Designing a minibinder against a Zhouia N-acetyltransferase domain

The surface covered by this 67-residue minibinder had two parts: a groove lined with aromatic side chains, and an adjoining face of strands and loops with both hydrophobic and charged residues. The target was an N-acetyltransferase domain-containing protein from Zhouia, possibly one domain of it. All structures and binding effects here were computed and would need testing by experiment.

Target sequence: MRFLTVLHLNEKEKLQLIELWNEVYPDILQFKSTYEFDKYLSKLKDVRHTLLFDDANDIKGWFADFLRNDERWFVMMVSSDLQGQGYGSSFLNEAKKHFDSLSGWVICEHEYTKKNGKPYKPPVEFYEKNDFMLYPEVIFETDVLKTVKMQWKKN

Starting binder: ETVLERAERWRDELARKYGPAGFRHVRAFRRRVRENLSPEEREELRREVRRKYPEAAEEPPPPANGR

The two are predicted to dock like this:
Amino acid sequence: MRFLTVLHLNEKEKLQLIELWNEVYPDILQFKSTYEFDKYLSKLKDVRHTLLFDDANDIKGWFADFLRNDERWFVMMVSSDLQGQGYGSSFLNEAKKHFDSLSGWVICEHEYTKKNGKPYKPPVEFYEKNDFMLYPEVIFETDVLKTVKMQWKKN
Amino acid sequence: ETVLERAERWRDELARKYGPAGFRHVRAFRRRVRENLSPEEREELRREVRRKYPEAAEEPPPPANGR
């Protein structure tokens, strides 16, 4: 397993990230095409991508950090077979070396399912273990999605 | 005290009681809002939150899915 940080994703990387995304996120958040994924990526300002590769050079994890409203925001995912092995914490620990805070959205709801029909497990305890705090008054909500702001701040 | 300042105080109180990032904290906060704010005050809270946190009104990046 090795980490690599890049400023731009190539087409092979985007295709593998879409596959990984559609495996681990709720079914309602699936990307159907590289066009949709490119549209999402185009909204990220000052973005850095950190990729986790296995020995076959397939992508097993992704951490993107970017500038939003004068804060460093992020999104991350780890493949299902590698979850619970410390890779998520490794992504966060590396990002924490470069920034005084990290902000993100976290799902706190238990009603979502993944593409394979299994329940999406909200990662709330993982972020608590990694020294994040929730801002339950700060929500983003659509007809299908509700998320809560979380933040880690350097002491 | 604004509605948002009240909510921030509740967040901090409940974080001390239940932990800063737990499901009990989120549920207790939502109950506090439901029991203590009128529909008009809930809408004012939404407006104040969006003013202080513009990201709540924007099309966000999807949630973080670490583990």
């Amino acid at each position: 397993m090795r980490f690599l940080t890049v400023l731009h994703l190539n087409e092979k990387e985007k295709l593998q990230l879409i596959e990984l995304w559609n495996e681990v996120y709720p079914d309602i958040l699936q990307f159907k095409s590289t066009y949709e994924f490119d549209k999402y990526l185009s909204k990220l300002k000052d973005v850095r991508h950190t990729l986790l590769f296995d020995d076959a050079n397939d992508i097993k994890g992704w951490f993107a950090d970017f500038l939003r409203n004068d804060e460093r925001w992020f999104v991350m995912m780890v493949s299902s077979d590698l979850q619970g092995q410390g890779y998520g914490s490794s992504f966060l620990n590396e990002a924490k070396k470069h920034f005084d805070s990290l902000s993100g959205w976290v799902i706190c709801e238990h009603e979502y399912t993944k593409k394979n029909g299994k329940p999406y497990k909200p990662p709330v305890e993982f972020y608590e273990k990694n020294d994040f705090m929730l801002y339950p008054e700060v929500i983003f909500e659509t007809d299908v999605l509700k998320t809560v702001k979380m933040q880690w701040k350097k002491n | 005290e604004t509605v948002l300042e009240r909510a921030e105080r509740w967040r901090d109180e409940l974080a001390r009681k239940y932990g800063p990032a737990g499901f009990r904290h989120v549920r207790a906060f939502r109950r506090r809002v439901r029991e203590n704010l009128s529909p008009e005050e809930r809408e004012e809270l939404r407006r104040e939150v969006r003013r202080k946190y513009p990201e709540a009104a924007e099309e966000p990046p999807p949630p973080a899915n670490g583990r």

The binder's three helices lay against the face, mainly along target residues M133 to V138, while its proline-rich tail ran through the groove, past target Y25, Y40 and W105. Each trial was made on the running best and compared with it.

Trial 1 changed A to K at position 7, P to I at position 20 and A to L at position 64. Binder A7 had grazed target E137, P20 had rested on M133 with a backbone hydrogen bond to L134, and A64 had sat against F74 and Y127, pairing its backbone with W105. The design ranked far lower. It yielded no reliable pose, so the damage could not be traced to any one change.

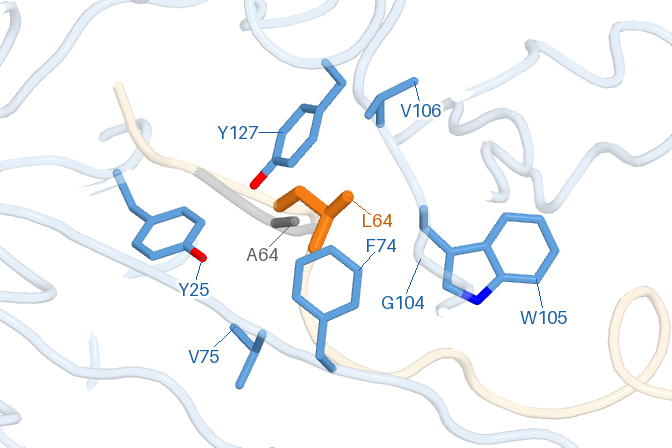
A to L at position 64 near target F74, W105 and Y127, with the old side chain gray, the new one orange and target residues blue. In every panel, a dashed line is a polar contact in that particular model; some don't hold up in repeat predictions, and the text doesn't count them.

Trial 2 changed N to D at position 65, in the tail. The asparagine had lain against target Y25 and Y120, hydrogen bonding to Y120 and the backbones of V24 and M76. The predicted effect was neutral. The aspartate touched only target P123, but binder A64 gained a backbone hydrogen bond to target Y25, and such adjustments may have offset the losses.

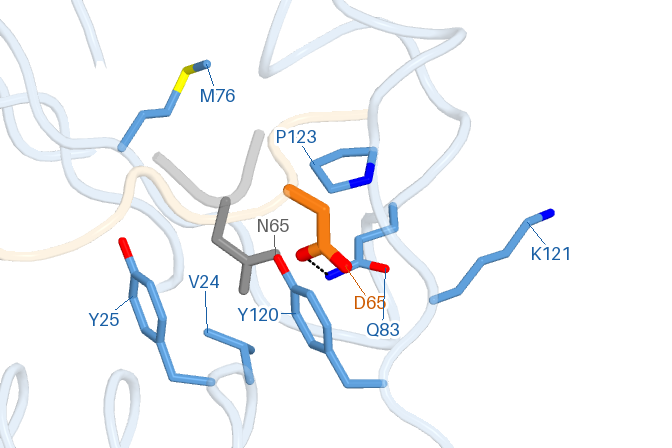
N to D at position 65, with target V24, Y25, M76, Y120 and P123.

In trial 3, E to D at position 8 shortened a first-helix side chain that lay near the like charge of target E137. This was predicted to destabilize the complex severely. The aspartate remained close to E137, and the contacts did not explain so large an effect. Aspartate's weaker preference for helices may have contributed.

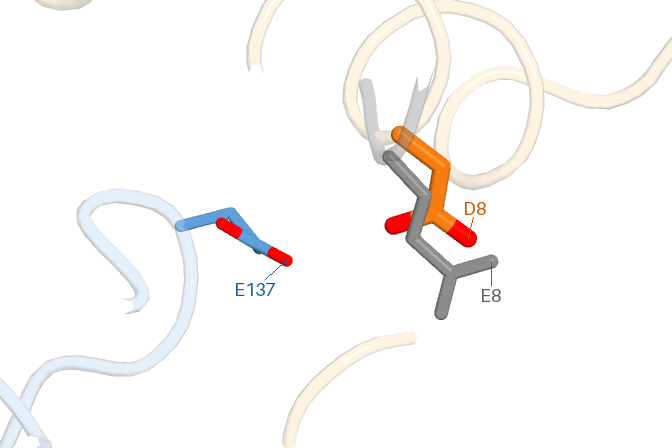
E to D at position 8, beside target E137.

Trial 4 paired A to W at position 56 with E to V at position 58. The alanine had brushed target W105 and V138 to F140, and the glutamate had formed a salt bridge with target R68. The result was a poorer predicted binder. Tryptophan only skimmed R68 and F140, and valine only F140, so a salt bridge had apparently been traded for very little packing.

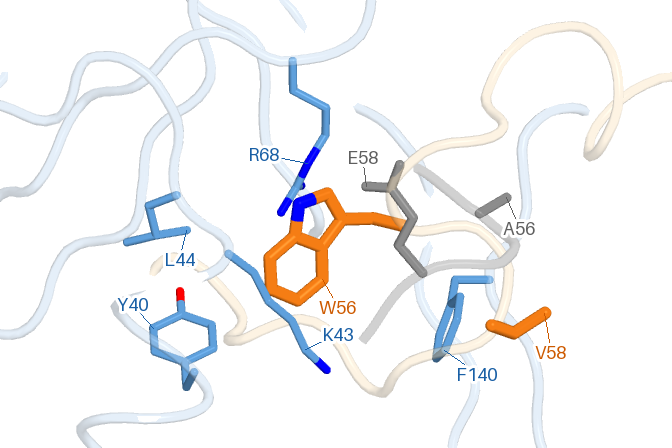
A to W at position 56 and E to V at position 58, with the old binder laid onto the new pose near target R68 and F140.

Trial 5 changed R to Y at position 67, the last residue, which had touched target Q83, K121 and P123 and hydrogen bonded to the K121 backbone. The ranking was essentially unchanged. Tyrosine lay against P123 and F126, and its backbone bonded to Q83, seemingly an even exchange.

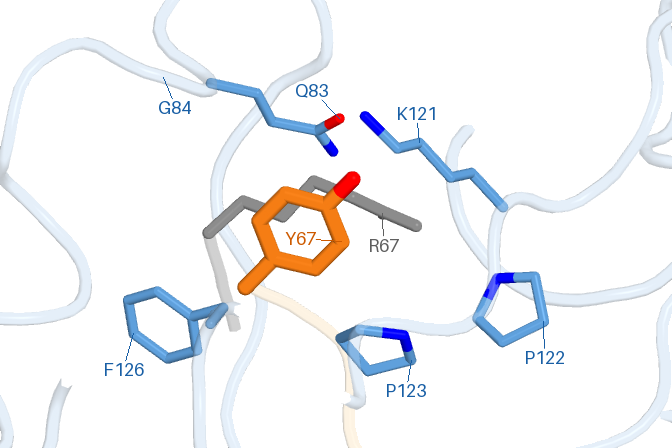
R to Y at position 67, with target Q83, K121, P123 and F126.

Trial 6 combined E to Y at position 58 with N to V at position 65, replacing the partner of target R68 and the asparagine bonded to target V24, M76 and Y120. The predicted effect was negative. Both new side chains made only glancing contacts, and binder G66 lost its hydrogen bond to target Y127. Neither could reproduce the original polar interactions, and either might have been responsible.

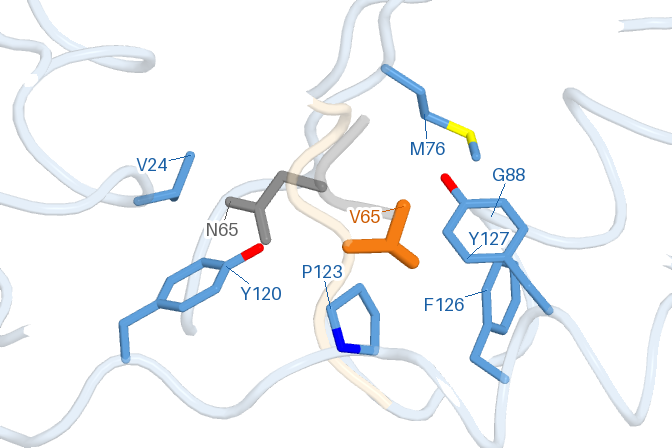
N to V at position 65, with target V24, M76, Y120 and Y127.

Trial 7 changed R to A at position 11, E to L at position 58 and P to M at position 62. Binder R11 had lain along target Y135 to E137, forming a salt bridge with E137. Binder E58 had paired with target R68, and P62 had touched W21 and Y40. The design ranked lower. Methionine reached further, adding target F31, W62 and V75, while alanine and leucine still touched E137 and R68 respectively. The loss of both salt bridges may have outweighed the extra packing.

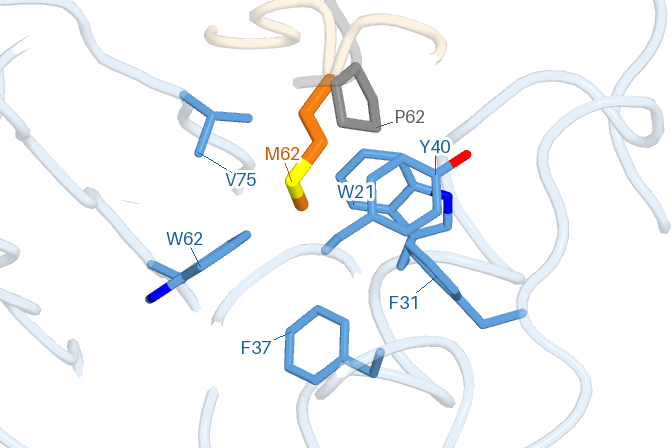
P to M at position 62, among target W21, F31, Y40, W62 and V75.

Trial 8 changed A to R at position 64 and R to G at position 67. The alanine had sat against target F74, W105 and Y127, and the arginine against Q83, K121 and P123. Predicted binding stayed about level. Neither new residue held a lasting contact, which left the result unexplained but suggested some tolerance at the tail's tip.

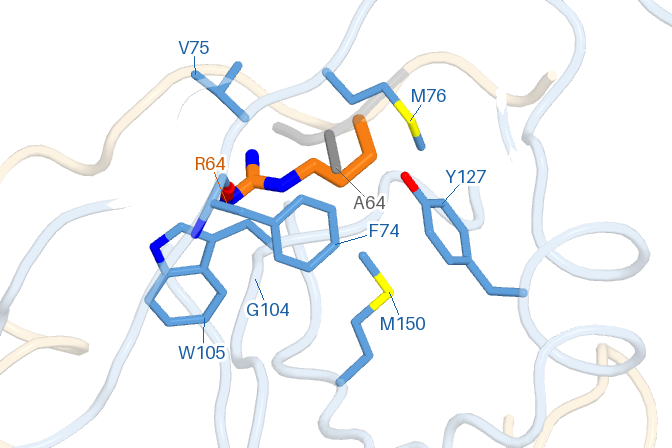
A to R at position 64, with target F74, W105 and Y127.

Trial 9 changed V to Y at position 49, where the third helix met target E137 and V138. This made a much poorer predicted binder. Tyrosine touched E137 and I139 instead, while binder E55 and P63 both lost contact with target W105. The larger ring may have shifted the helix and the tail beyond it.

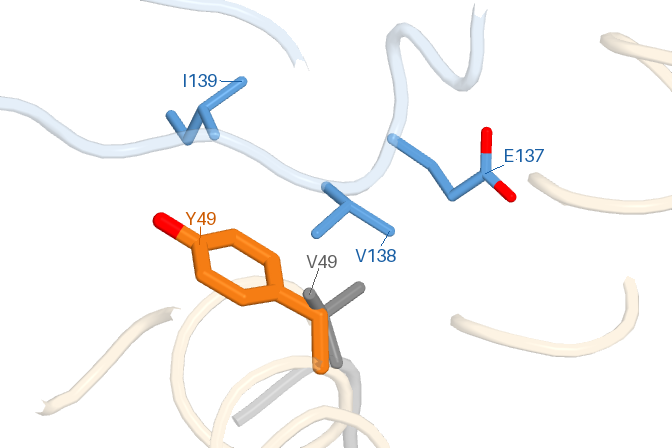
V to Y at position 49, beside target E137, V138 and I139.

Trial 10 changed A to I at position 21, H to N at position 25 and E to D at position 58. These residues had met target E128 and L134, P136, and R68, respectively. The predicted effect was strongly negative. Isoleucine spread onto V124, Y127, F132 and M133, and aspartate kept the salt bridge, but asparagine lost hold of the target. Crowding at position 21 or lost ring packing at position 25 could have been the cause.

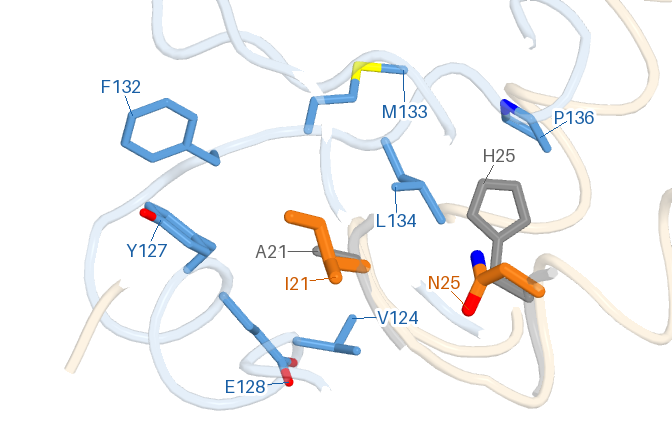
A to I at position 21 and H to N at position 25, with target E128, M133, L134 and P136.

Trial 11 changed R to N at position 11, E to R at position 58 and E to W at position 59, where the old residues had formed salt bridges with target E137, R68 and K43. The design ranked far lower. Asparagine bonded to the L134 backbone and tryptophan lay on Y40 and K43, but all three bridges were gone and the new arginine faced target R68. The poorer charge match was a likely reason.

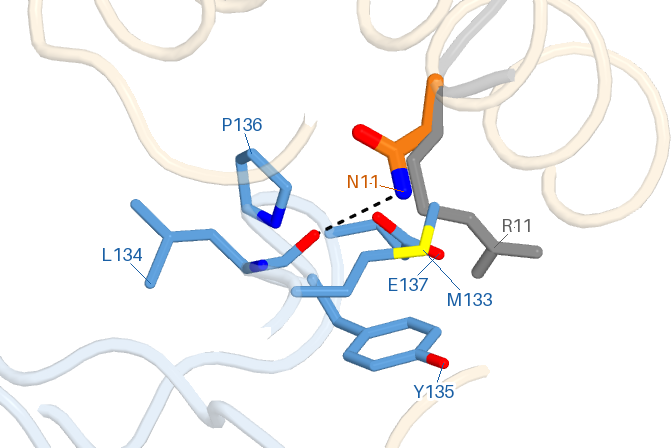
R to N at position 11, along target M133 to E137.

Trial 12 changed A to Y at position 57, a tail residue with no persistent target contact. This was predicted to stabilize the complex, and the design became the running best. Tyrosine settled against target W105, I139 and F140 and hydrogen bonded to the I139 backbone. It probably filled an unused hydrophobic patch, its ring supplying packing and its hydroxyl a polar anchor.

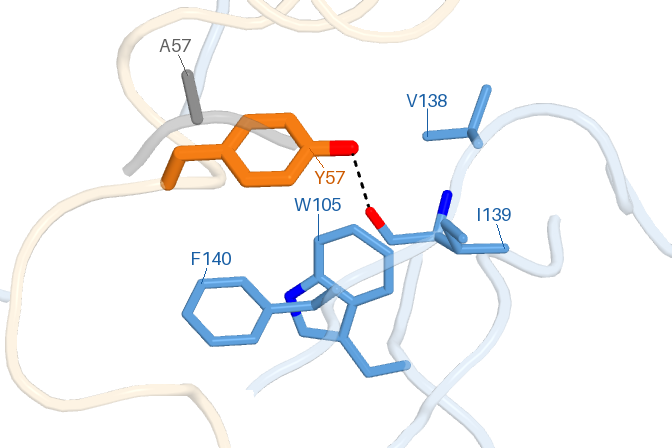
A to Y at position 57, with target W105, I139 and F140.

Trial 13 changed F to V at position 23, V to L at position 26 and F to I at position 29, all in the second helix. Binder F23 had covered target C108, H110, P122 and V124, V26 had grazed C108 and L134, and F29 had rested on P136 and E137. Together the changes were predicted to destabilize the complex greatly. Leucine reached C108 and P136, but valine made no stable contact and isoleucine kept only P136. Replacing two rings with β-branched side chains may have weakened both the packing and the helix.

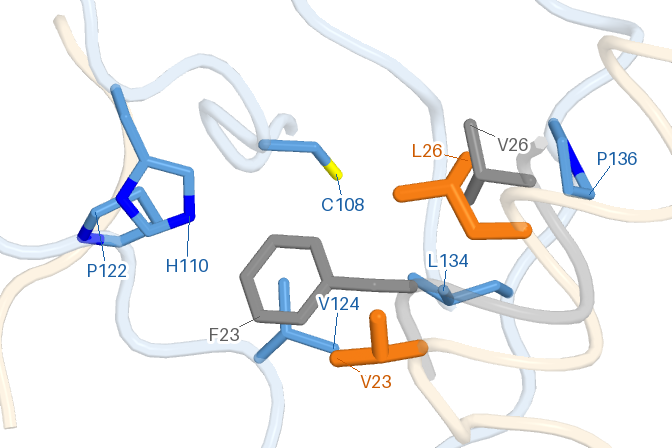
F to V at position 23 and V to L at position 26, with target C108, H110, V124 and P136.

Trial 14 changed F to R at position 23, H to F at position 25 and N to D at position 65. Binder F23 had covered the patch around target H110, and H25 had touched P136. In the running best, N65 had lain among target F74, V75, Y127 and M150, bonded to M76, W105 and Y120. The design ranked higher and was carried forward. Arginine touched only H110, so a ring was not essential there. Phenylalanine spanned L134 and P136, and aspartate lay against target Y25 with bonds to M76 and Y120. Since this aspartate alone had been neutral earlier, the helix changes were plausible contributors, though neither was isolated.

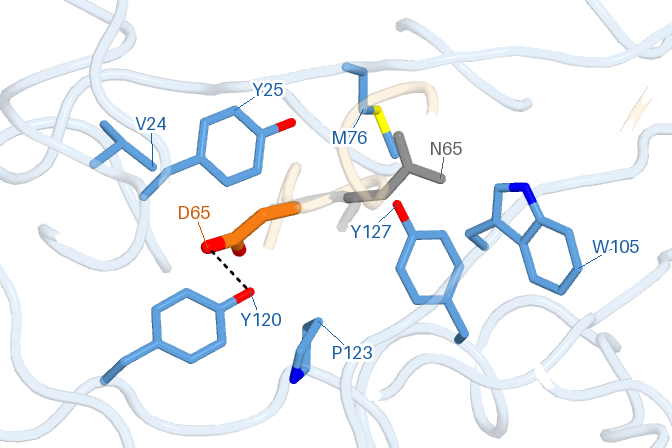
N to D at position 65, with target Y25, M76, W105 and Y120.

Trial 15 changed P to E at position 62 and R to K at position 67. The proline had touched target W21, Y40 and V75, and the arginine G84, K121, P123 and F126. This gave a better predicted binder, and both changes were kept. Glutamate still touched Y40 and V75, and added a hydrogen bond to Y40 and a salt bridge with R68. Lysine reproduced the arginine's contacts, making the glutamate the likelier source of the gain.

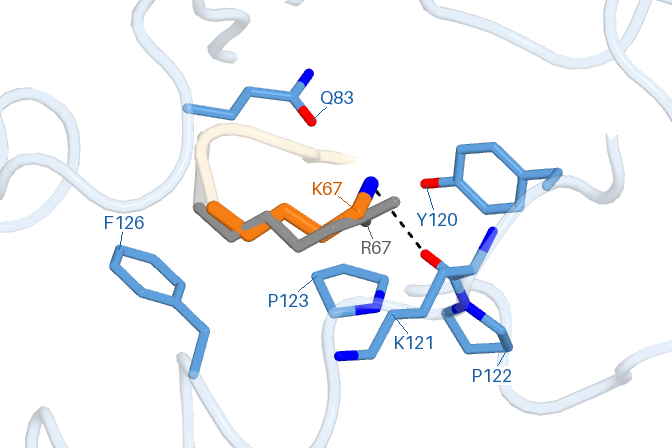
R to K at position 67, with target K121, P123 and F126.

Trial 16 changed A to P at position 21 and P to K at position 54. The alanine had sat on target E128 and L134, and the proline had brushed N69. The predicted effect was negative. The new proline kept alanine's contacts and the lysine backbone bonded to N69, but binder P20 lost its bond to target L134 and Y53 lost its hold on N69 and K149. Altered backbone freedom in either loop may have unsettled these neighbors.

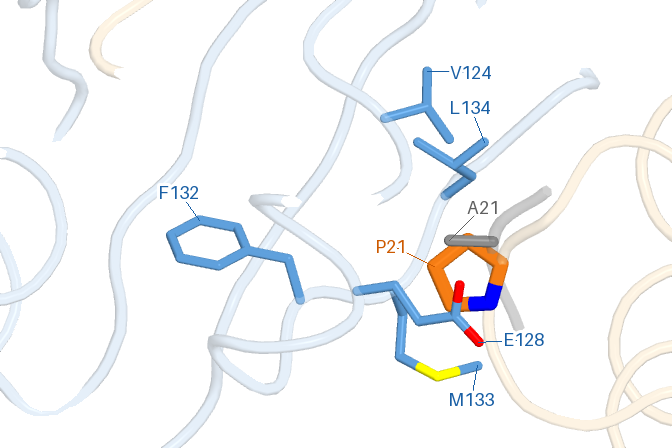
A to P at position 21, beside target E128, M133 and L134.

The overall best came from trial 15 and carried binder R23, F25, Y57, E62, D65 and K67. It ranked far higher than the starting design, with a confidently predicted interface.

Final binder: ETVLERAERWRDELARKYGPAGRRFVRAFRRRVRENLSPEEREELRREVRRKYPEAYEEPPEPADGK

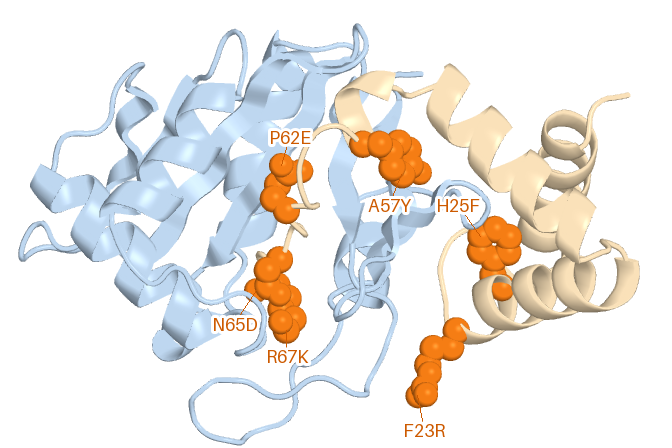
The whole final complex, with the target pale blue, the binder pale orange and side chains that differ from the start as orange spheres.

In the groove, the predictions favored a tail anchored by tyrosine at position 57 against target W105, I139 and F140, the only change to help on its own. They also favored glutamate at position 62 for target Y40 and R68, and a small polar residue at position 65, while position 67 was permissive. On the face, they favored rings at positions 25 and 29 over target P136, arginine at position 11 for target E137, and compact side chains at positions 21 and 49, though most of this evidence came from combined changes. They argued against tyrosine at position 49, aspartate at position 8 and combinations that removed the salt bridges from binder R11, E58 or E59.